The starting design is a 119-residue nanobody (VHH) set against ribosomal RNA large subunit methyltransferase H from Candidatus Uhrbacteria.

Target sequence: MYRFNIVTVGGIKNGPLAELVSHYRKLLRPFAKVDVVEVKEVRRTAKDAFSILLTEHGKEYFTGDFAEQISAWSEHETRTIEFVVAGPFGVDKTVEKNFDATLSLSKFTFPHDVATTLLYEQLYRAMTILAGKTYHY

Starting design: EVQLVESGGGLVQPGGSLRLSCAASGFTSGLFLESWVRQAPGKGLEWVSYIIPALNYTNYADSVKGRFTISRDNSKNTLYLQMNSLRAEDTASYYCARVNFARPWEAVWGQGTLVTVSS

In silico complex, binder last:
Amino acid sequence: MYRFNIVTVGGIKNGPLAELVSHYRKLLRPFAKVDVVEVKEVRRTAKDAFSILLTEHGKEYFTGDFAEQISAWSEHETRTIEFVVAGPFGVDKTVEKNFDATLSLSKFTFPHDVATTLLYEQLYRAMTILAGKTYHY
Amino acid sequence: EVQLVESGGGLVQPGGSLRLSCAASGFTSGLFLESWVRQAPGKGLEWVSYIIPALNYTNYADSVKGRFTISRDNSKNTLYLQMNSLRAEDTASYYCARVNFARPWEAVWGQGTLVTVSS
């Protein structure tokens, strides 16, 4: 079973995006334990996790490559993966150096509520690929 | 396959108004958002607003709340940004984009339209 930490600066306001995120959390339950951490500033929160900074300048992965990367980052389900959602323009390089990797979901700029929702969507798709299931639109 | 074309930029006095349009050709199946992003001369990109039509949901950057309104005409496949009470700091190139939630790396951009707010 995978373990994911989702770290955001603040939460997502009640409304359609919060409901969509809740829906993806339910869909992820067969594949992963998901913990949500709200912080006041962008930082990693777990020493023994593989910590990934989401930023527009990070590395892009297409769906199949992302799924394989999730498996590798988890060391085949033995290590927690932490996703830290930065704001639309990321952080300076001194903060970025504290993370084990960077990830971009799109080169387009998003606020954290959209970026978090996209992350959940992509995690679900990756989990269905790793389980041999096909995600359908 | 989707193409976006912005229009409506120009020169305007402080306190004035402009309406930007983003005409789309083609359709996106599934959940998508459309957004306005701006880039002031010599600066980085700044997110302005988004709409998620299927959720009837909009959001705005704090810097534009109460002054700008995002909307969409579904019959014309066109996104709008109504900009009121314009300030010098709103001077920027304005871009529209469409993002499919299933494939966010395949975001589509327009070419941009320049808005200049000056006395």
């Amino acid at each position: 079973m995978y373990r994911f930490n989702i770290v955001t600066v603040g939460g997502i306001k009640n409304g359609p995006l919060a409901e969509l995120v809740s829906h993806y959390r339910k869909l992820l339950r067969p594949f992963a334990k998901v913990d949500v951490v709200e912080v006041k500033e962008v930082r990693r929160t777990a020493k023994d996790a593989f910590s990934i900074l989401l930023t527009e300048h990070g590395k892009e992965y297409f769906t199949g490559d992302f799924a394989e990367q999730i498996s590798a980052w988890s060391e085949h389900e033995t290590r927690t993966i932490e996703f830290v959602v930065a704001g639309p323009f990321g952080v300076d390089k001194t903060v970025e150096k504290n993370f084990d990797a960077t990830l971009s979901l799109s080169k387009f700029t998003f606020p954290h509520d959209v970026a978090t929702t996209l992350l959940y969507e992509q995690l679900y798709r990756a989990m269905t690929i790793l389980a041999g299931k096909t995600y359908h639109y | 396959e989707v193409q976006l074309v912005e229009s409506g930029g120009g020169l305007v006095q402080p306190g004035g108004s402009l309406r930007l349009s983003c005409a789309a050709s083609g359709f996106t199946s599934g959940l998508f958002l459309e957004s306005w992003v701006r880039q002031a001369p010599g600066k980085g990109l700044e997110w302005v607003s988004y709409i998620i039509p299927a959720l009837n949901y909009t959001n705005y950057a704090d810097s534009v709340k109460g002054r700008f309104t995002i909307s969409r005409d579904n019959s014309k496949n066109t996104l709008y940004l109504q900009m009121n009470s314009l300030r010098a700091e709103d001077t920027a190139s304005y871009y529209c984009a469409r993002v499919n939630f299933a494939r966010p790396w395949e975001a589509v951009w327009g070419q941009g339209t320049l808005v200049t707010v000056s006395s």

All structures and outcomes here are computed predictions, and no binding has been measured. Residues are numbered sequentially along each chain, not by an antibody scheme.

The binder covers a largely hydrophobic surface. Its S35, V37, A97 and W109 gather around target F108, while its L33 and V99 meet target F110. In CDR2, Y50 lies against target P111, D113 and V114, and Y57 against target P16 and L17. In CDR3, F101 and P104 rest on the target helix carrying L118 and Q122. This design is the first lead.

## Candidate 1

With Y to A at position 57, F to Q at 101 and A to M at 107, does the binder lose affinity? Yes, much of its predicted affinity is lost.

Two aromatic contacts are removed: Y57 on target P16 and L17, and F101 on target T117 and L118. Binder A107 only grazes the surface. The candidate cannot be placed reliably, and no single mutation can be blamed.

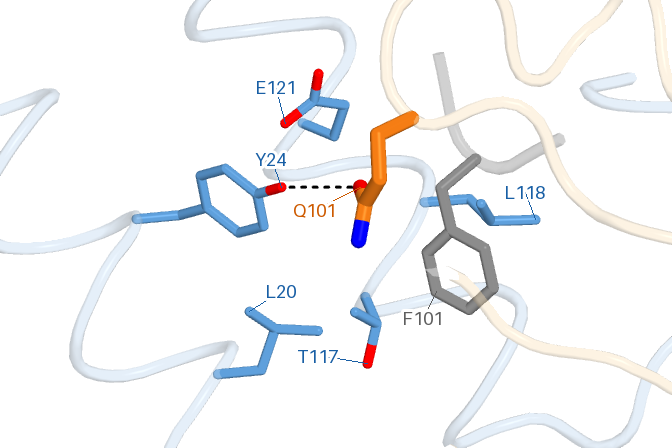
F to Q at position 101, old side chain gray and new orange, with target T117, L118 and E121 among the blue residues. The close-ups each come from a single predicted structure, whose polar contacts are dashed; the text goes by what most predictions agree on, which may be fewer bonds.

## Candidate 2

Do G to S at position 30, L to V at 55 and W to H at 105 leave binding intact? Yes, and they improve predicted binding, making this the current lead.

Binder position 30 has no stable contact either way, and V55 keeps the contact with target P16. The smaller H105 holds target F62 but gives up T63, Q122 and a backbone hydrogen bond to L105. Elsewhere, binder Y57 gains a hydrogen bond to target D113. These mixed changes do not reveal which mutation helps.

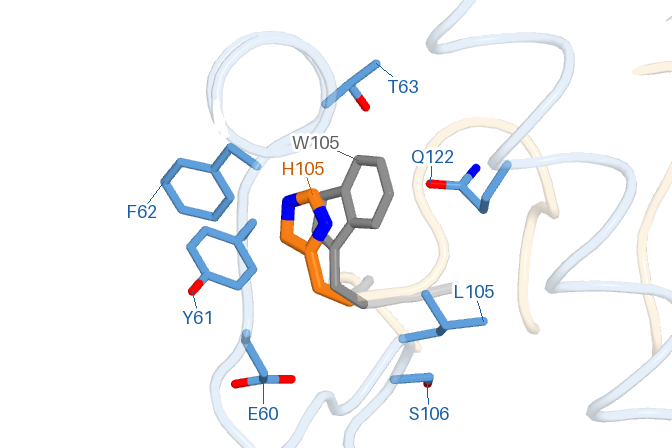
W to H at position 105, near target F62, T63, L105 and Q122.

## Candidate 3

How would N to E at position 100 and R to H at 103 change the interaction? They are predicted to strengthen it, and both are carried forward.

Neither CDR3 position touches the target steadily, before or after. Binder Y50 gains contact with target F108 and a hydrogen bond to the T109 backbone. The effect may be indirect, through loop shape or charge.

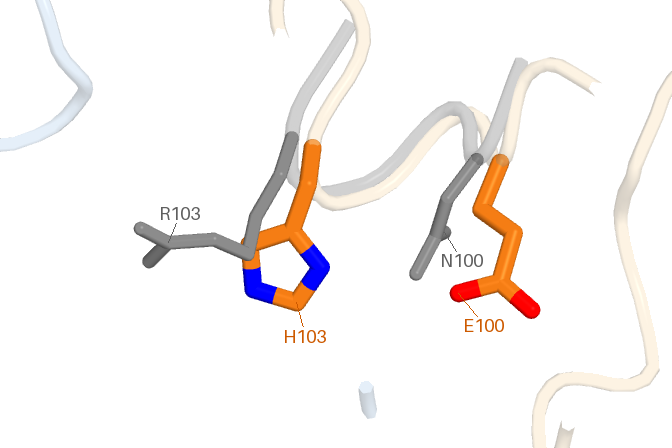
N to E at position 100 and R to H at 103, with no target residue close enough to draw.

## Candidate 4

Is the candidate with V to F at position 55 predicted to bind more strongly? No, it appears to bind far more weakly.

In the current lead, this CDR2 valine touches target P16 and L20, whereas phenylalanine reaches only P16. Both are hydrophobic, so the ring's bulk is the likelier problem.

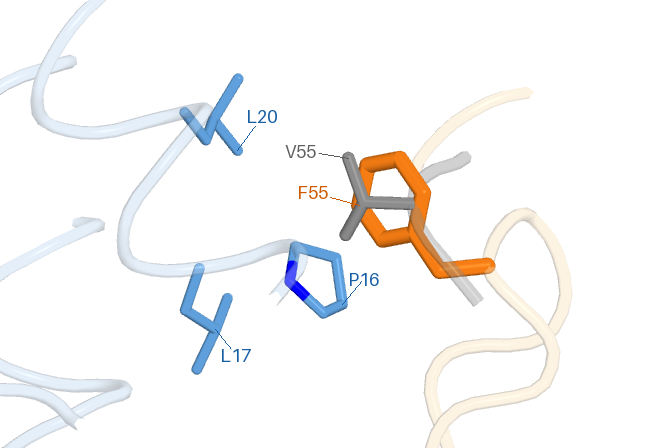
V to F at position 55, beside target P16, L17 and L20.

## Candidate 5

Would V to G at position 99, F to W at 101 and A to V at 102 be preferred over the current lead? No, the lead is predicted to bind far better.

Binder V99 sits against target F108 and F110, F101 lies along the target helix, and A102 makes only light contact. No dependable pose emerges for the candidate. Glycine may leave a hollow, and the larger neighbours may crowd the helix.

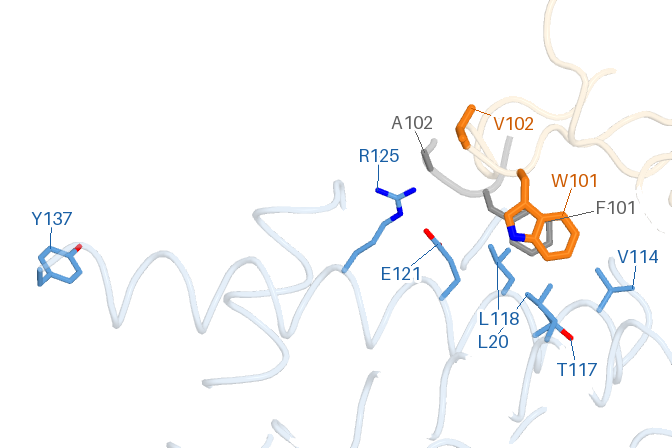
F to W at position 101 and A to V at 102, near target T117, L118, E121 and R125.

## Candidate 6

If built with L to T at position 31, F to L at 101 and P to R at 104, would the binder beat the current lead? Probably not; it is predicted to fall far short.

Binder P104 nestles among target L105, L118 and Q122, where a long, charged arginine plausibly fits poorly. However, the binder also loses its F101 ring and lightly touching L31, and the new pose is too uncertain to interpret.

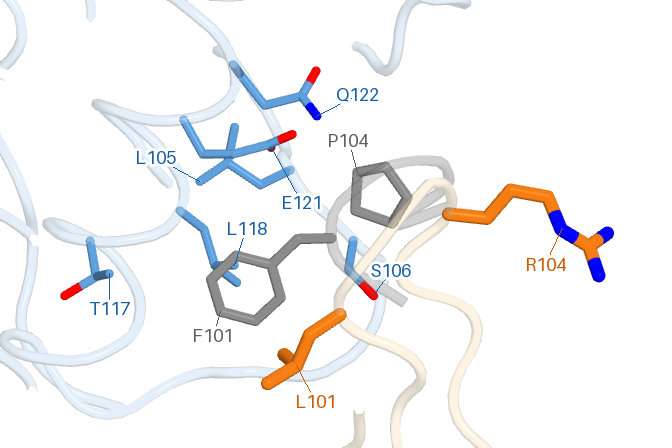
F to L at position 101 and P to R at 104, near target L105, L118 and Q122.

## Candidate 7

Does Y to R at both positions 50 and 57 cost affinity? Yes, predicted affinity drops sharply.

These CDR2 tyrosines cover target F108, P111, L17 and V114, and hydrogen bond to T109 and D113. The arginine candidate finds no convincing placement, suggesting that this mostly nonpolar patch resists positive charges despite the nearby aspartate.

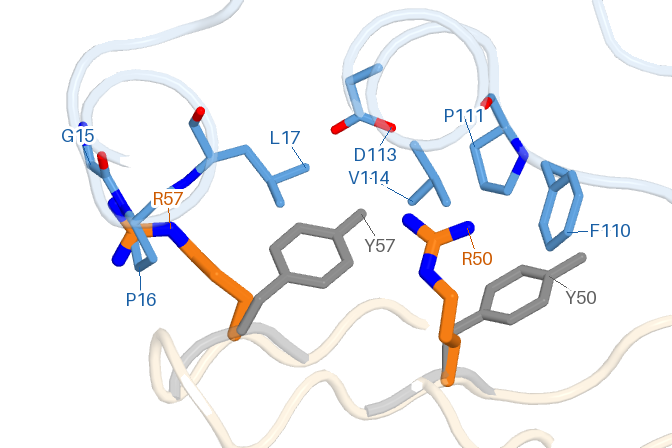
Y to R at positions 50 and 57, laid onto the earlier design's pose, with target L17, P111, D113 and V114.

## Candidate 8

Does Y to F at position 50 leave binding intact? Yes, predicted binding is essentially untouched, and the current lead keeps tyrosine.

Removing the hydroxyl removes the hydrogen bond to target T109, but the ring still meets target F108 and P111 and adds F110. The ring seems to matter more than the hydroxyl.

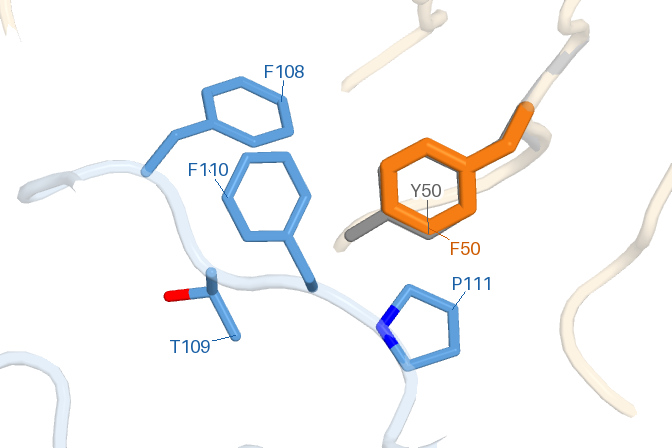
Y to F at position 50, against target F108, T109, F110 and P111.

## Candidate 9

How would V to S at position 55, Y to F at 57 and N to A at 59 change the interaction? They are expected to weaken it greatly.

Binder S55 keeps target P16 but loses L20. Binder F57 rests on target P16 and L17, without the V114 contact or D113 hydrogen bond. Position 59 has no steady contact either way, so the other two mutations are likelier causes.

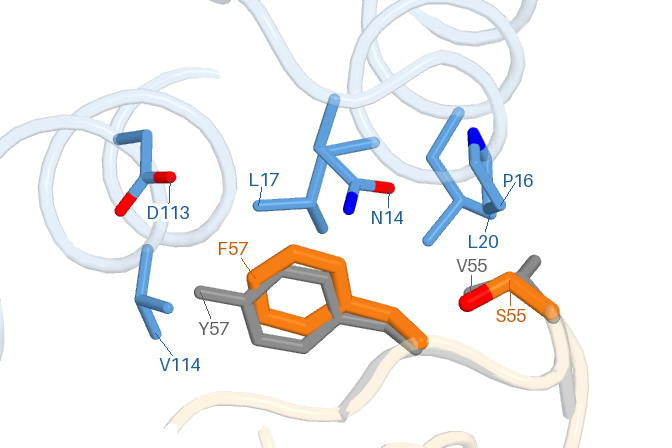
V to S at position 55 and Y to F at 57, near target P16, L17, L20 and D113.

## Candidate 10

With L to W at position 31, L to I at 33 and A to I at 102, is binding predicted to be stronger? No, it appears much weaker.

Binder W31 and I102 turn light touches into firmer contacts with target L20 and R125, respectively. Meanwhile, binder I33 keeps target F110 but loses V114. New contacts at the rim apparently do not offset disruption nearer the centre.

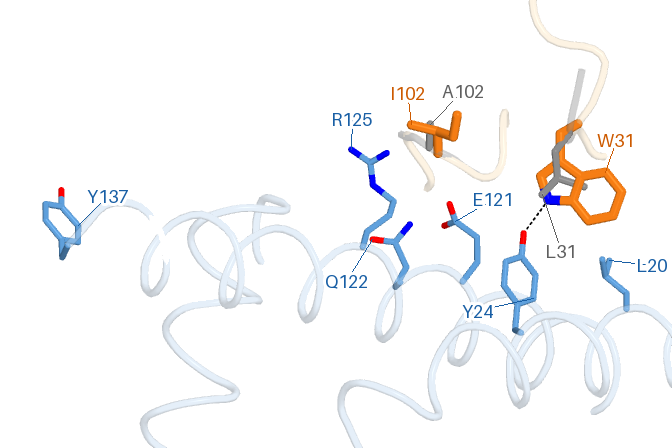
L to W at position 31 and A to I at 102, near target L20, Y24 and R125.

## Candidate 11

Would Y to N at position 50, Y to Q at 57 and P to I at 104 be preferred for engaging the target? No, the current lead binds far better in the prediction.

Polar amides replace the rings covering target F108, P111, L17 and V114, and the proline beside target L118 goes too. No trustworthy pose results, perhaps because CDR2 and CDR3 both lose their footing.

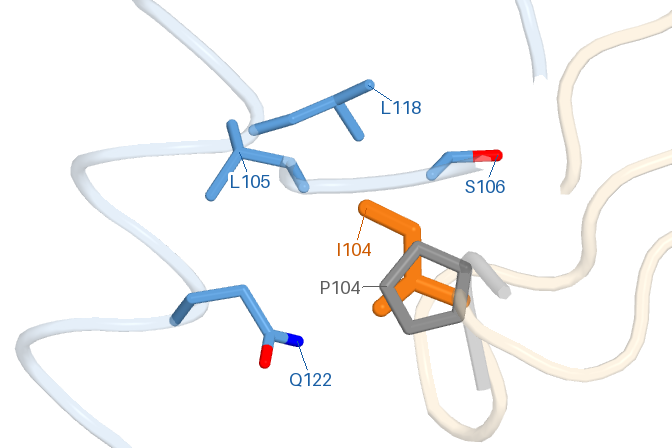
P to I at position 104, among target L105, S106, L118 and Q122.

## Candidate 12

Assuming a binder with L to E at position 31 were built, would it beat the current lead? Probably not; its computed binding falls well short.

This CDR1 leucine only brushes target L20, Y24 and E121. Glutamate gains a hydrogen bond to Y24 but brings its negative charge close to E121, and repulsion may outweigh the new bond.

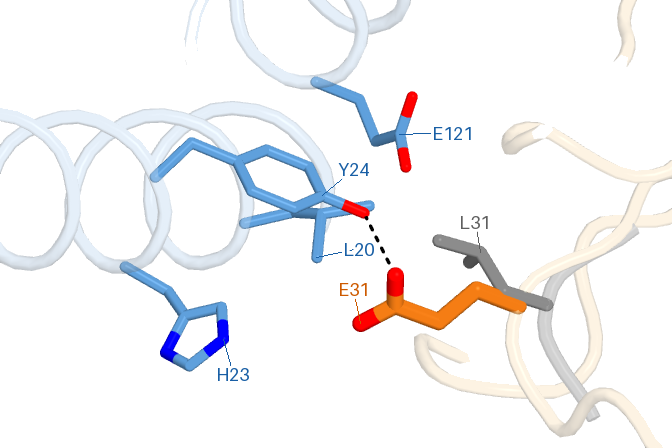
L to E at position 31, near target L20, H23, Y24 and E121.

## Candidate 13

Does the candidate with P to Q at position 104 lose affinity? Yes, the predicted loss is large.

Glutamine touches target F62, abandoning proline's contacts with target L105, L118 and Q122 and its backbone hydrogen bond to S106. Proline's compact, rigid ring probably both fills this niche and shapes CDR3, consistent with the arginine and isoleucine candidates.

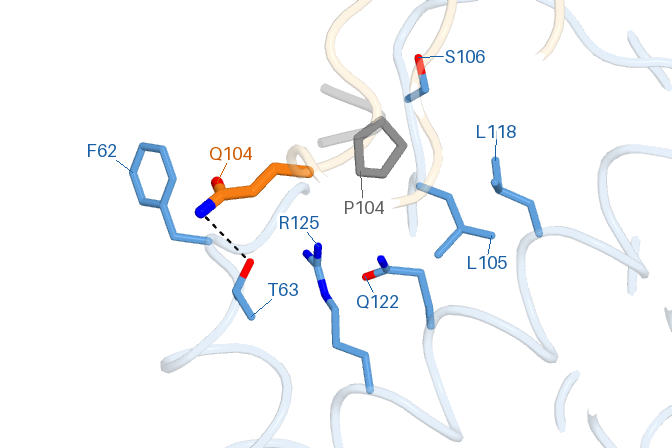
P to Q at position 104, with target F62, L105, S106, L118 and Q122.

## Candidate 14

Does L to S at position 31 leave binding intact? No, it severely impairs modelled binding.

Serine only skims target Y24, and binder F101 loses target T117. These small changes do not explain so large a drop. Since uncharged serine also fares poorly, glutamate's result may partly reflect the loss of leucine itself.

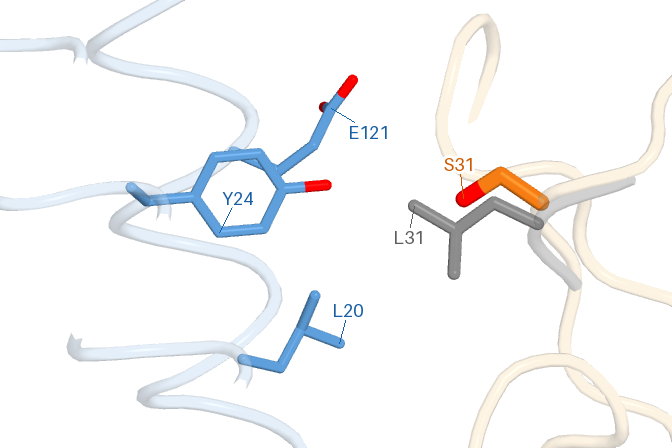
L to S at position 31, near target L20, Y24 and E121.

## Candidate 15

How would N to L at position 59 change the interaction? It is predicted to strengthen it, and this candidate becomes the current lead.

In the previous lead, this CDR2 asparagine has no lasting contact. Leucine settles against target P111, whose nonpolar ring plausibly suits it. Binder framework residue W47 also gains target F108 and T109, while binder V37 loses F108.

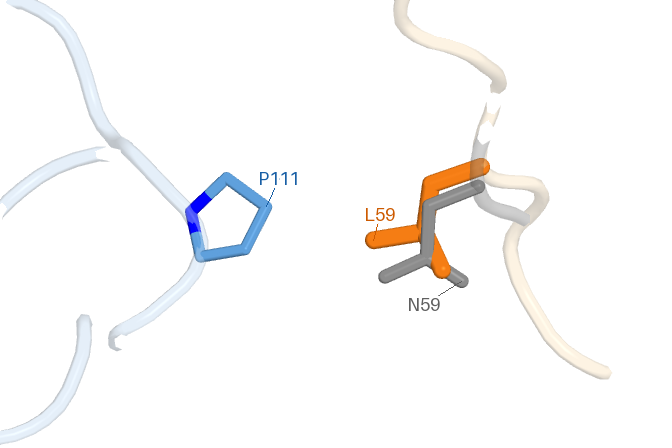
N to L at position 59, beside target P111.

## Candidate 16

With L to I at positions 31 and 33 and A to V at 102, is the binder predicted to hold more strongly? No, it appears to bind more weakly.

Binder I33 retains target F110 and V114 but loses F108, while positions 31 and 102 still touch only lightly. All three new side chains branch near the backbone and may fit less well, though their effects cannot be separated.

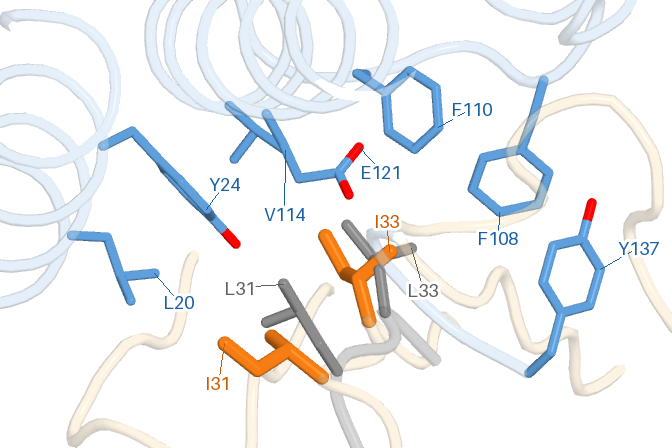
L to I at positions 31 and 33, near target Y24, F108, F110 and V114.

## The best design

Candidate 15 is best overall, with a confidently modelled interface and far better predicted binding than the start. It carries G to S at position 30, L to V at 55, N to L at 59, N to E at 100, R to H at 103 and W to H at 105.

Its sequence: EVQLVESGGGLVQPGGSLRLSCAASGFTSSLFLESWVRQAPGKGLEWVSYIIPAVNYTLYADSVKGRFTISRDNSKNTLYLQMNSLRAEDTASYYCARVEFAHPHEAVWGQGTLVTVSS

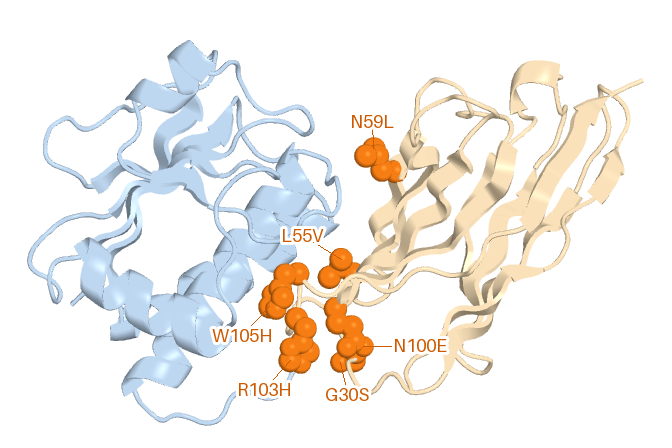
The whole final complex, target pale blue and binder pale orange, with side chains that differ from the start as orange spheres.

## What this target wants

The predictions favor hydrophobic cover over target F108, F110, P111 and V114, supplied largely by binder L33, W47, Y50, L59, V99 and W109. Position 50 accepts tyrosine or phenylalanine, and position 59 prefers leucine to asparagine. Against target P16, L17 and L20, the favored pairing is a compact V55 with an aromatic Y57. Around target L118 and Q122, it is binder F101 and a rigid P104, which combine packing with backbone hydrogen bonds.

The predictions also favor keeping binder L31, despite its light contact. They argue against glutamate or serine there, a bulky ring at 55 and glutamine at 104. Less directly, since these mutations come only in combinations, they discourage charged or amide side chains at 50 and 57, isoleucine at 33 and replacing F101.